Target, holo-[acyl-carrier-protein] synthase from Agrobacterium fabrum: MIIGLGSDLIDIRRVEKSIERFGERFTHRCFTDIERAKSDGRKNRAASYAKRFAAKEACSKALGTGLANGVFWKDMGVVNLPGGKPTMILTNGAGARLAAMLPAGHRANIHLTITDDFPYAQAFVIIEALPVNG

Starting binder, a nanobody (VHH): QVQLQESGGGLVQAGGSLRLSCAASGSSVSNSINGWYRQAPGKQRELVAAIFPSGRTLYANSVKGRFTISRDNAANTVYLQMNSLKPEDTAVYYCNVLKPSSSAEYYSYWGQGTQVTVSS

Predicted complex (target, then binder):
């Protein structure tokens, strides 16, 4: 069953300006080491960061907290599965929030999709609860 | 198969203390998110305290300064020290282990709960 849903749409140019003005202060505050390594290696660096920023916003909405109640930017990390499919790693307070959302006898599966079409980046997050014995 | 056994609940007067224990079997409590949650009658289950693989902790505002979560990896056990107890702390307390199996997959295990009753 779906227990959380979130989306976010962001202007890539706003993220680009934040990177230009604040540099590593912005990127280290908001992004995990894996996300920075991935984005800094991309030709379109700002679009990569913007997609990941939108993913964290979407995830925080899917958790029902926003960036509050112990859920911080770096607690929601975008990673790629083998073959390049994106997903989220939830740690710290984001993980604790996920545990609170799960009914007894269930596991969670997190679905992420990200896309960009300049000047916009968009993300959707679905949190799915499944019976442990499946 | 992961099993969680809570103990240490009971009846206590306001201002008193209790120590809850959650002994885990079938999975290590290290490298997972361990939490204590509580549910009062007619209310939703709420987070009380969590301890993370890093050793960092998180507390509900209502228990900060009064409750302490800790973990003993060798004993595979998570503790909740509850001091300065109030009638509002009356609830069933559940331990939880949230264990990642992959980047997108998380397994949640719950204990059966232990009753804490704080009389005025």
């Amino acid at each position: 069953m779906i227990i959380g849903l979130g989306s976010d749409l962001i202007d890539i140019r706003r993220v680009e300006k934040s990177i230009e003005r604040f540099g590593e202060r912005f990127t280290h505050r908001c992004f995990t080491d894996i996300e920075r390594a991935k984005s800094d290696g991309r030709k379109n660096r700002a679009a990569s960061y913007a997609k990941r920023f939108a993913a964290k916003e979407a995830c925080s909405k899917a958790l029902g907290t926003g960036l509050a109640n112990g859920v911080f930017w770096k607690d929601m990390g975008v990673v790629n599965l083998p073959g390049g499919k994106p997903t989220m790693i939830l740690t710290n307070g984001a993980g604790a929030r996920l545990a609170a959302m799960l009914p007894a006898g269930h596991r969670a599966n997190i679905h992420l999709t990200i896309t960009d079409d300049f000047p916009y980046a968009q993300a959707f997050v679905i949190i799915e609860a499944l019976p442990v014995n499946g | 198969q992961v099993q969680l056994q809570e103990s240490g609940g009971g009846l206590v007067q306001a201002g008193g203390s209790l120590r809850l224990s959650c002994a885990a079997s079938g999975s290590s409590v290290s490298n997972s998110i361990n939490g204590w949650y509580r549910q009062a009658p007619g209310k939703q289950r709420e987070l009380v305290a969590a301890i993370f693989p890093s050793g960092r902790t998180l507390y509900a505002n209502s228990v900060k300064g009064r409750f302490t979560i800790s973990r003993d990896n060798a004993a595979n056990t998570v503790y909740l020290q509850m001091n300065s107890l109030k009638p509002e702390d009356t609830a069933v307390y559940y331990c939880n282990v949230l264990k990642p199996s992959s980047s997108a997959e998380y397994y949640s295990y719950w204990g059966q709960g232990t009753q804490v009753t704080v009389s005025s």

The site centers on a target helix carrying Gly95, Ala96, Leu98 and Ala99, together with the strands around Leu90 and Ala108. The nanobody covers the helix with CDR1, CDR3 and framework residues, reaches nearby loops with CDR2, and lays part of CDR3 along the strand from target Arg107 to Ile110. Numbering is sequential along each chain, with no antibody scheme applied.

All structures and binding outcomes here are computed rather than measured. Each variant is built on the best design so far, which I call the baseline.

## Variant 1: S103D

Binder Ser103, in CDR3, only grazes target Val79, Leu81, Thr87, Met88 and Ile89. The predicted effect of S103D on binding is strongly unfavorable.

The aspartate brushes target Leu81 and Asn109, and binder Arg56 gains a hydrogen bond to target Asn92. The likely cost is placing a charge beside a largely nonpolar patch with no partner to offset it.

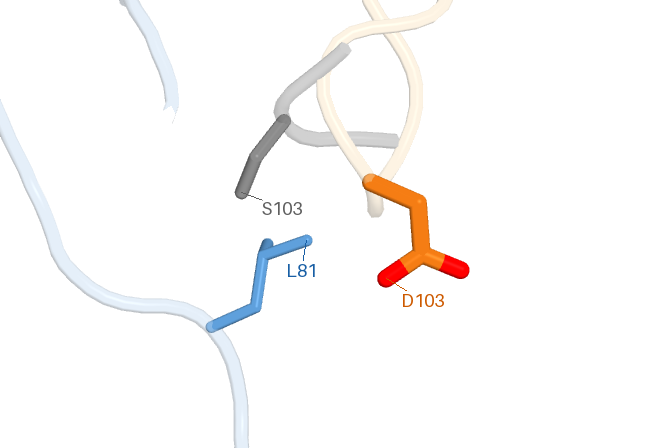
S103D near target Leu81, with the old binder laid onto the new pose, the old side chain in gray, the new one in orange and the target in blue. Dashes in these pictures mark polar contacts in a single prediction; the text counts only contacts that most of the models share.

## Variant 2: R56Q/E105L/Y107H

Binder Arg56 in CDR2 lightly contacts target Asn92. In CDR3, Glu105 forms a salt bridge with target Arg107, and Tyr107 rests against that arginine and Val132. This variant's predicted affinity sinks far below the baseline.

No reliable bound structure emerges. Disturbing both partners of target Arg107 is a plausible cause, though the three edits cannot be separated here.

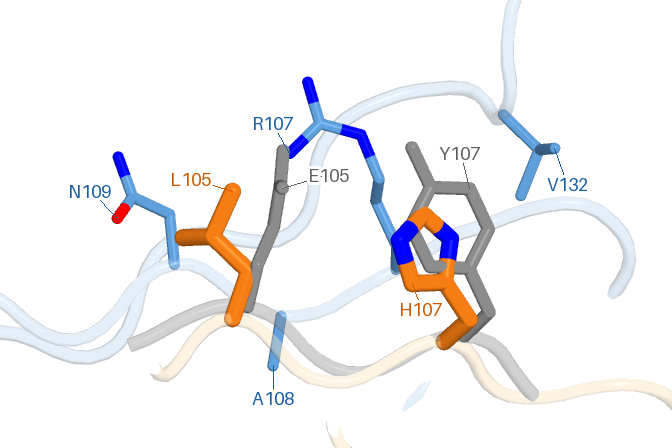
E105L and Y107H beside target Arg107, Ala108, Asn109 and Val132.

## Variant 3: L58S/L98F/S108N

Binder Leu58 in CDR2 touches target Gly70. In CDR3, Leu98 lies over target Gly95 and Ala99, and Ser108 meets target Leu102. With these edits in place, the binder is predicted to underperform the baseline badly.

The complex cannot be modelled with confidence. The variant removes one hydrophobic side chain and enlarges two residues near the helix, and any of these changes could be responsible.

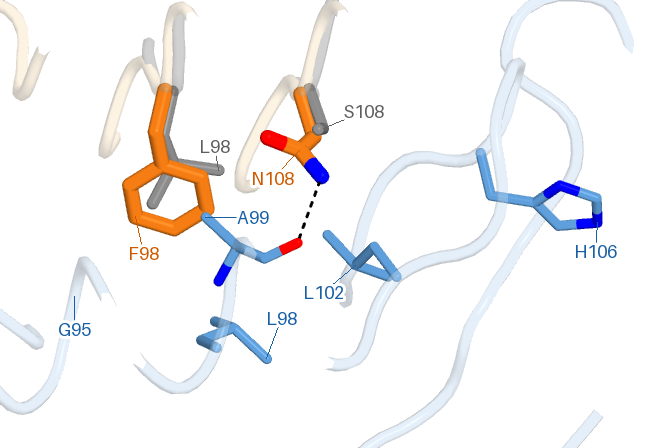
L98F and S108N with target Gly95, Leu98, Ala99, Leu102 and His106.

## Variant 4: L98F

Here binder Leu98, over target Gly95 and Ala99, changes alone. The computed effect on binding is strongly unfavorable.

Phenylalanine keeps both contacts and reaches target Leu98. Binder Tyr106 also gains contacts, including a hydrogen bond to the backbone of target Met88, while binder Trp110 loses target Ala104. These contacts do not explain so large a drop, although the rigid ring may fit poorly among its present neighbors.

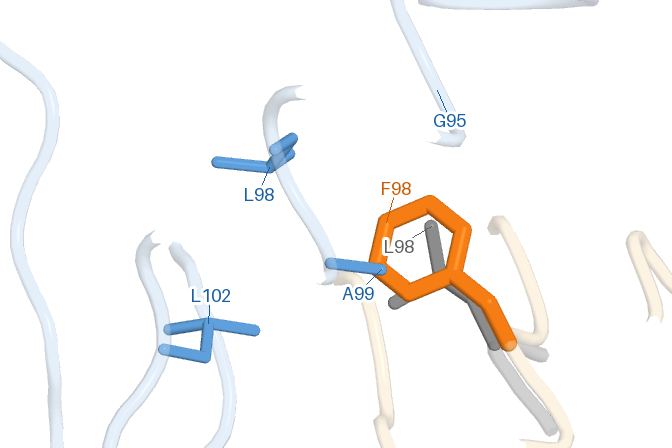
L98F against target Gly95, Leu98, Ala99 and Leu102.

## Variant 5: Y107V

Binder Tyr107 lies against target Arg107 and Val132. The Y107V variant's affinity is expected to fall far below the baseline.

There is no dependable pose to inspect. An aromatic ring offers arginine a broad face that a short, branched valine probably cannot replace. Losing this tyrosine may therefore have contributed to the result in variant 2.

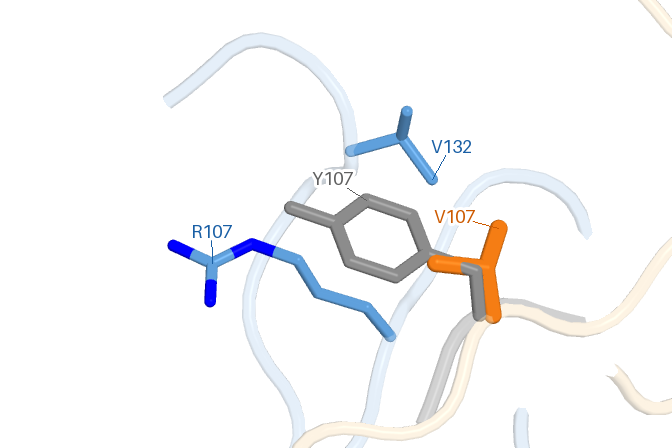
Y107V next to target Arg107 and Val132.

## Variant 6: Y106F

Binder Tyr106 in CDR3 nestles against target Leu98 and Ile110. Its side chain hydrogen bonds to the backbone of target Leu90, and its own backbone pairs with target Ala108. With Y106F in place, the modelled binder underperforms the baseline.

Phenylalanine keeps the packing and the Ala108 pairing and adds contact with target Ile89 and Leu90, but it has no hydroxyl for the Leu90 bond. Binder Ala104 also loses its contact with target Thr87 and its backbone bond to Ile110. The extra packing apparently does not repay these losses.

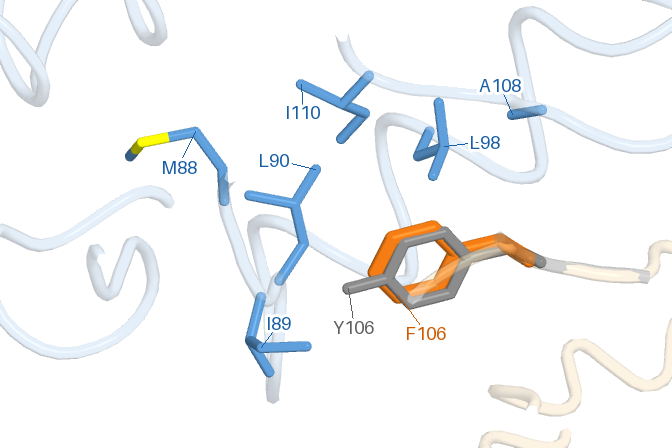
Y106F among target Ile89, Leu90, Leu98, Ala108 and Ile110.

## Variant 7: Y106H

The same tyrosine, bonded to target Leu90 and Ala108 and touching Leu98 and Ile110, now becomes histidine. The predicted effect is favorable, and Y106H joins the baseline.

Histidine packs against the same residues as phenylalanine did, but a ring nitrogen preserves the Leu90 hydrogen bond. Binder Ala104 gains target Ile89, and binder Glu105 adds packing against target Arg107. Ala104 suffers the same losses as in variant 6, which points to the Leu90 bond as the likely difference between the two rings.

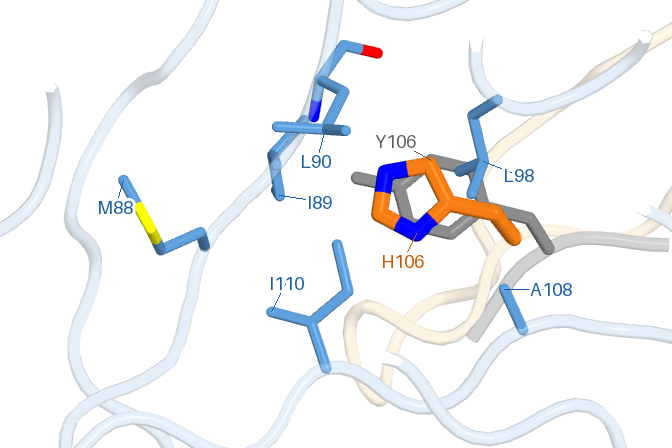
Y106H among target Ile89, Leu90, Leu98, Ala108 and Ile110.

## Variant 8: L98F

Binder Leu98 still covers target Gly95 and Ala99, now in a design carrying His106. Predicted affinity with L98F drops far below the baseline.

The ring again reaches target Leu98, and binder Ile33 gains target Asn92. However, binder Ala104 shifts from target Ile89 back to Thr87, His106 also loses Ile89, and Glu105 loses its packing on target Arg107. The added bulk may be nudging CDR3 out of position.

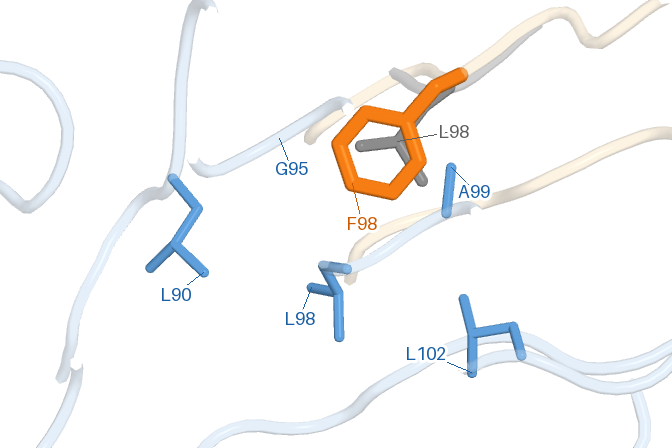
L98F with target Leu90, Gly95, Leu98, Ala99 and Leu102.

## Variant 9: N96K

Binder Asn96, at the base of CDR3, makes only glancing contact with target Ala99. With N96K in place, the binder is expected to do far worse than the baseline.

No convincing pose is found. A long, charged lysine probably suits neither the space nor the nonpolar surface around target Ala99 and Leu102.

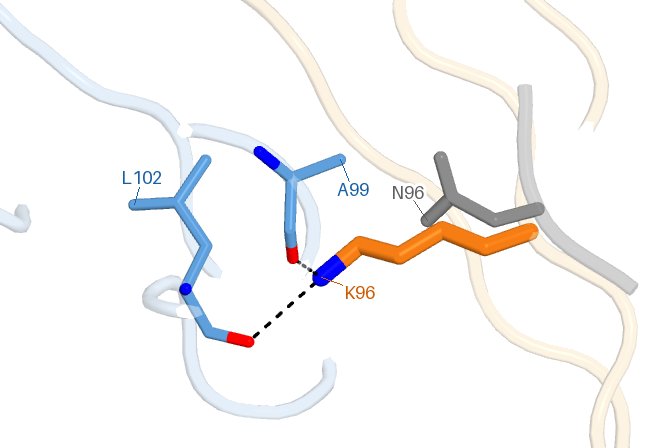
N96K near target Ala99 and Leu102.

## Variant 10: P100I

Binder Pro100 in CDR3 has no consistent contact with the target. The computed effect of P100I is favorable, so the baseline becomes P100I/Y106H.

Isoleucine settles against target Ile89, while binder Glu105 gives up its packing on target Arg107. The gain plausibly comes from pairing two hydrophobic side chains, though releasing proline's backbone constraint could also help.

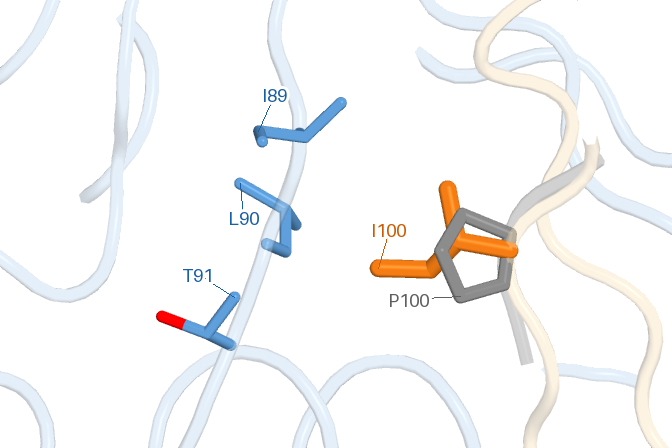
P100I beside target Ile89, Leu90 and Thr91.

## Variant 11: H106F

Binder His106 touches target Ile89, Leu98 and Ile110 and hydrogen bonds to the backbones of Leu90 and Ala108. The H106F variant's predicted affinity sinks far below the baseline.

Phenylalanine packs more widely and retains the Ala108 pairing, but the Leu90 bond disappears. No contacts change elsewhere, which strengthens the inference that this bond matters more than extra nonpolar contact.

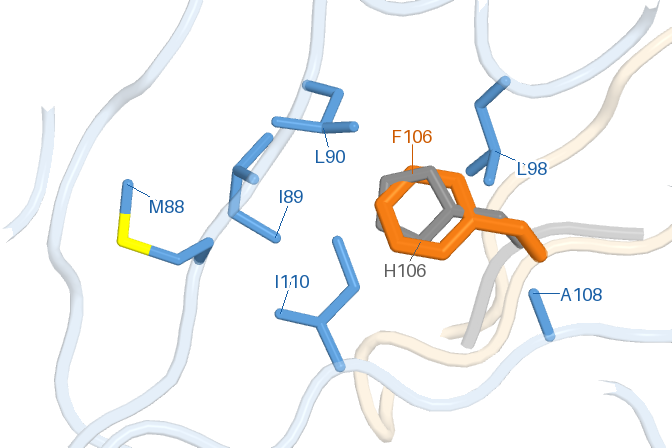
H106F among target Ile89, Leu90, Leu98, Ala108 and Ile110.

## Variant 12: S108H

Binder Ser108 sits against target Leu102, just past the helix. With S108H in place, the binder is predicted to trail the baseline by a wide margin.

Its placement on the target is unresolved. There is probably too little room for a ring, a reading that also fits the asparagine in variant 3.

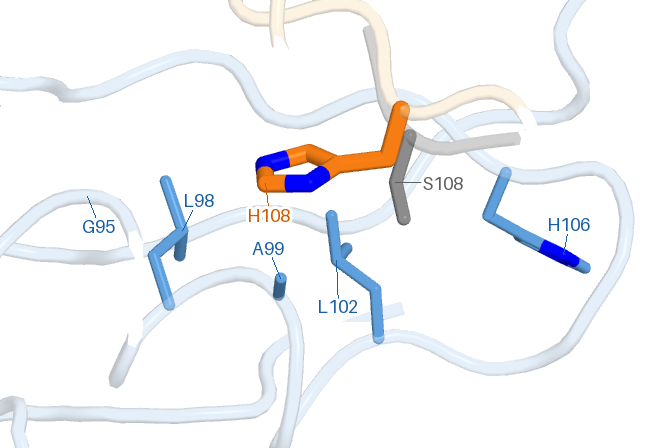
S108H with target Gly95, Leu98, Ala99, Leu102 and His106.

## Variant 13: I33L/F52L/I100L

Each CDR takes one edit. Binder Ile33 touches target Thr91, Gly95 and Ala96, Phe52 touches target Asn92, and Ile100 touches target Ile89. The combined effect on predicted binding is strongly unfavorable.

No trustworthy complex results. All three positions stay hydrophobic, so altered shape is the likelier problem, but no single edit can be blamed.

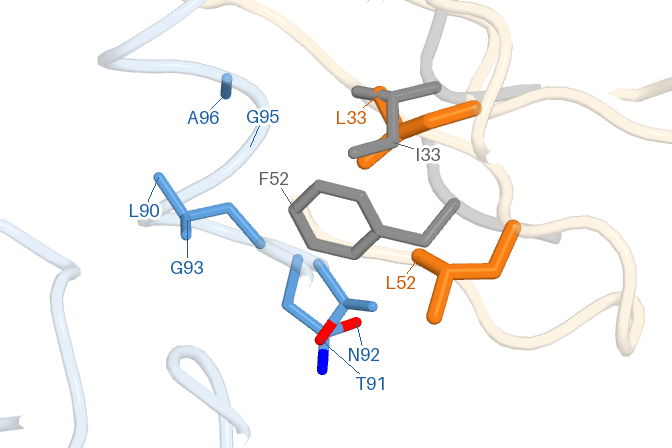
I33L and F52L near target Thr91, Asn92, Gly93, Gly95 and Ala96.

## Variant 14: I33L/L98F/S108A

Binder Ile33 contacts target Thr91, Gly95 and Ala96, binder Leu98 covers Gly95 and Ala99, and binder Ser108 meets Leu102. This variant's predicted affinity rises above the baseline, and all three edits are kept.

Leu33 trades target Thr91 for Asn92, Phe98 adds target Leu98, and binder Ala108 rests on target Ala99. Binder Trp110 moves from target Ala104 to Ala99, and Phe52 regains target Gly93. Since L98F alone is twice unfavorable, its companions may let the ring settle onto the helix. The credit belongs to the combination, as neither companion is tested alone.

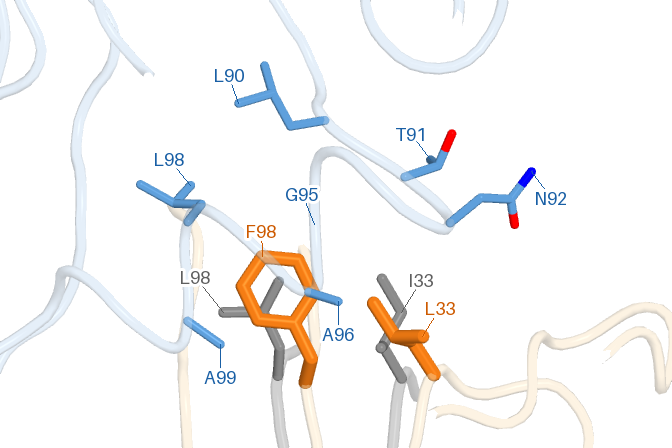
I33L and L98F along target Thr91, Asn92, Gly95, Ala96, Leu98 and Ala99.

## Variant 15: H106I

Binder His106 now lies against target Leu90 and Leu98, with its hydrogen bonds to Leu90 and Ala108 intact. With H106I in place, the binder is predicted to underperform the baseline severely, so histidine stays.

The bound arrangement is too uncertain to read. Isoleucine offers neither a flat ring nor a side-chain hydrogen bond, and this position probably benefits from both.

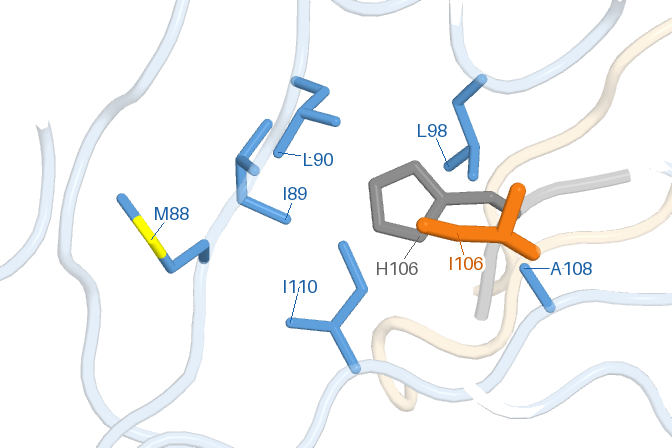
H106I among target Ile89, Leu90, Leu98, Ala108 and Ile110.

## The resulting design

The best design carries I33L/L98F/P100I/Y106H/S108A. Its predicted binding is far better than that of the starting nanobody, and its interface is modelled with confidence.

Final sequence: QVQLQESGGGLVQAGGSLRLSCAASGSSVSNSLNGWYRQAPGKQRELVAAIFPSGRTLYANSVKGRFTISRDNAANTVYLQMNSLKPEDTAVYYCNVFKISSSAEHYAYWGQGTQVTVSS

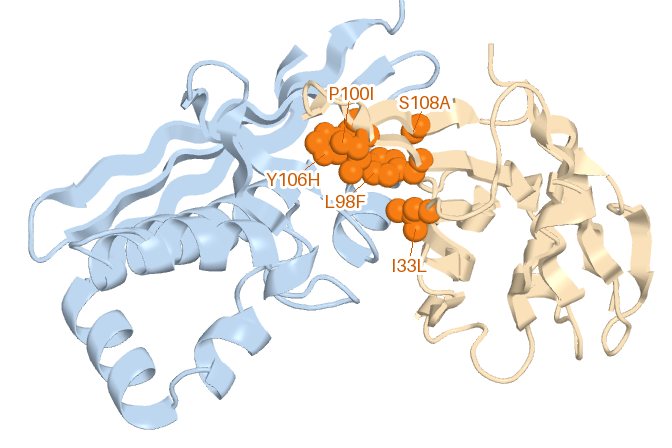
The whole final complex, with the target in pale blue, the binder in pale orange and the side chains that differ from the start as orange spheres.

## What this target wants

Along the strands, the predictions favor a ring at binder position 106 that can hydrogen bond to the backbone of target Leu90, with histidine ahead of tyrosine. They also favor hydrophobic Ile100 against target Ile89, and keeping Glu105 and aromatic Tyr107 around target Arg107.

Over the glycine- and alanine-rich helix, they favor a closely fitted nonpolar surface, with binder Leu33, Phe98 and small Ala108 taken as a set. Framework Tyr37, which hydrogen bonds to the backbone of target Ala96, supports this patch along with Leu47 and Trp110, though none of the three is varied. Binder Phe52 and Leu58 cover the neighboring loops.

The predictions argue against aspartate at binder position 103, lysine at 96, bulk at 108, valine at 107, a purely nonpolar side chain at 106, and phenylalanine at 98 without its accompanying edits.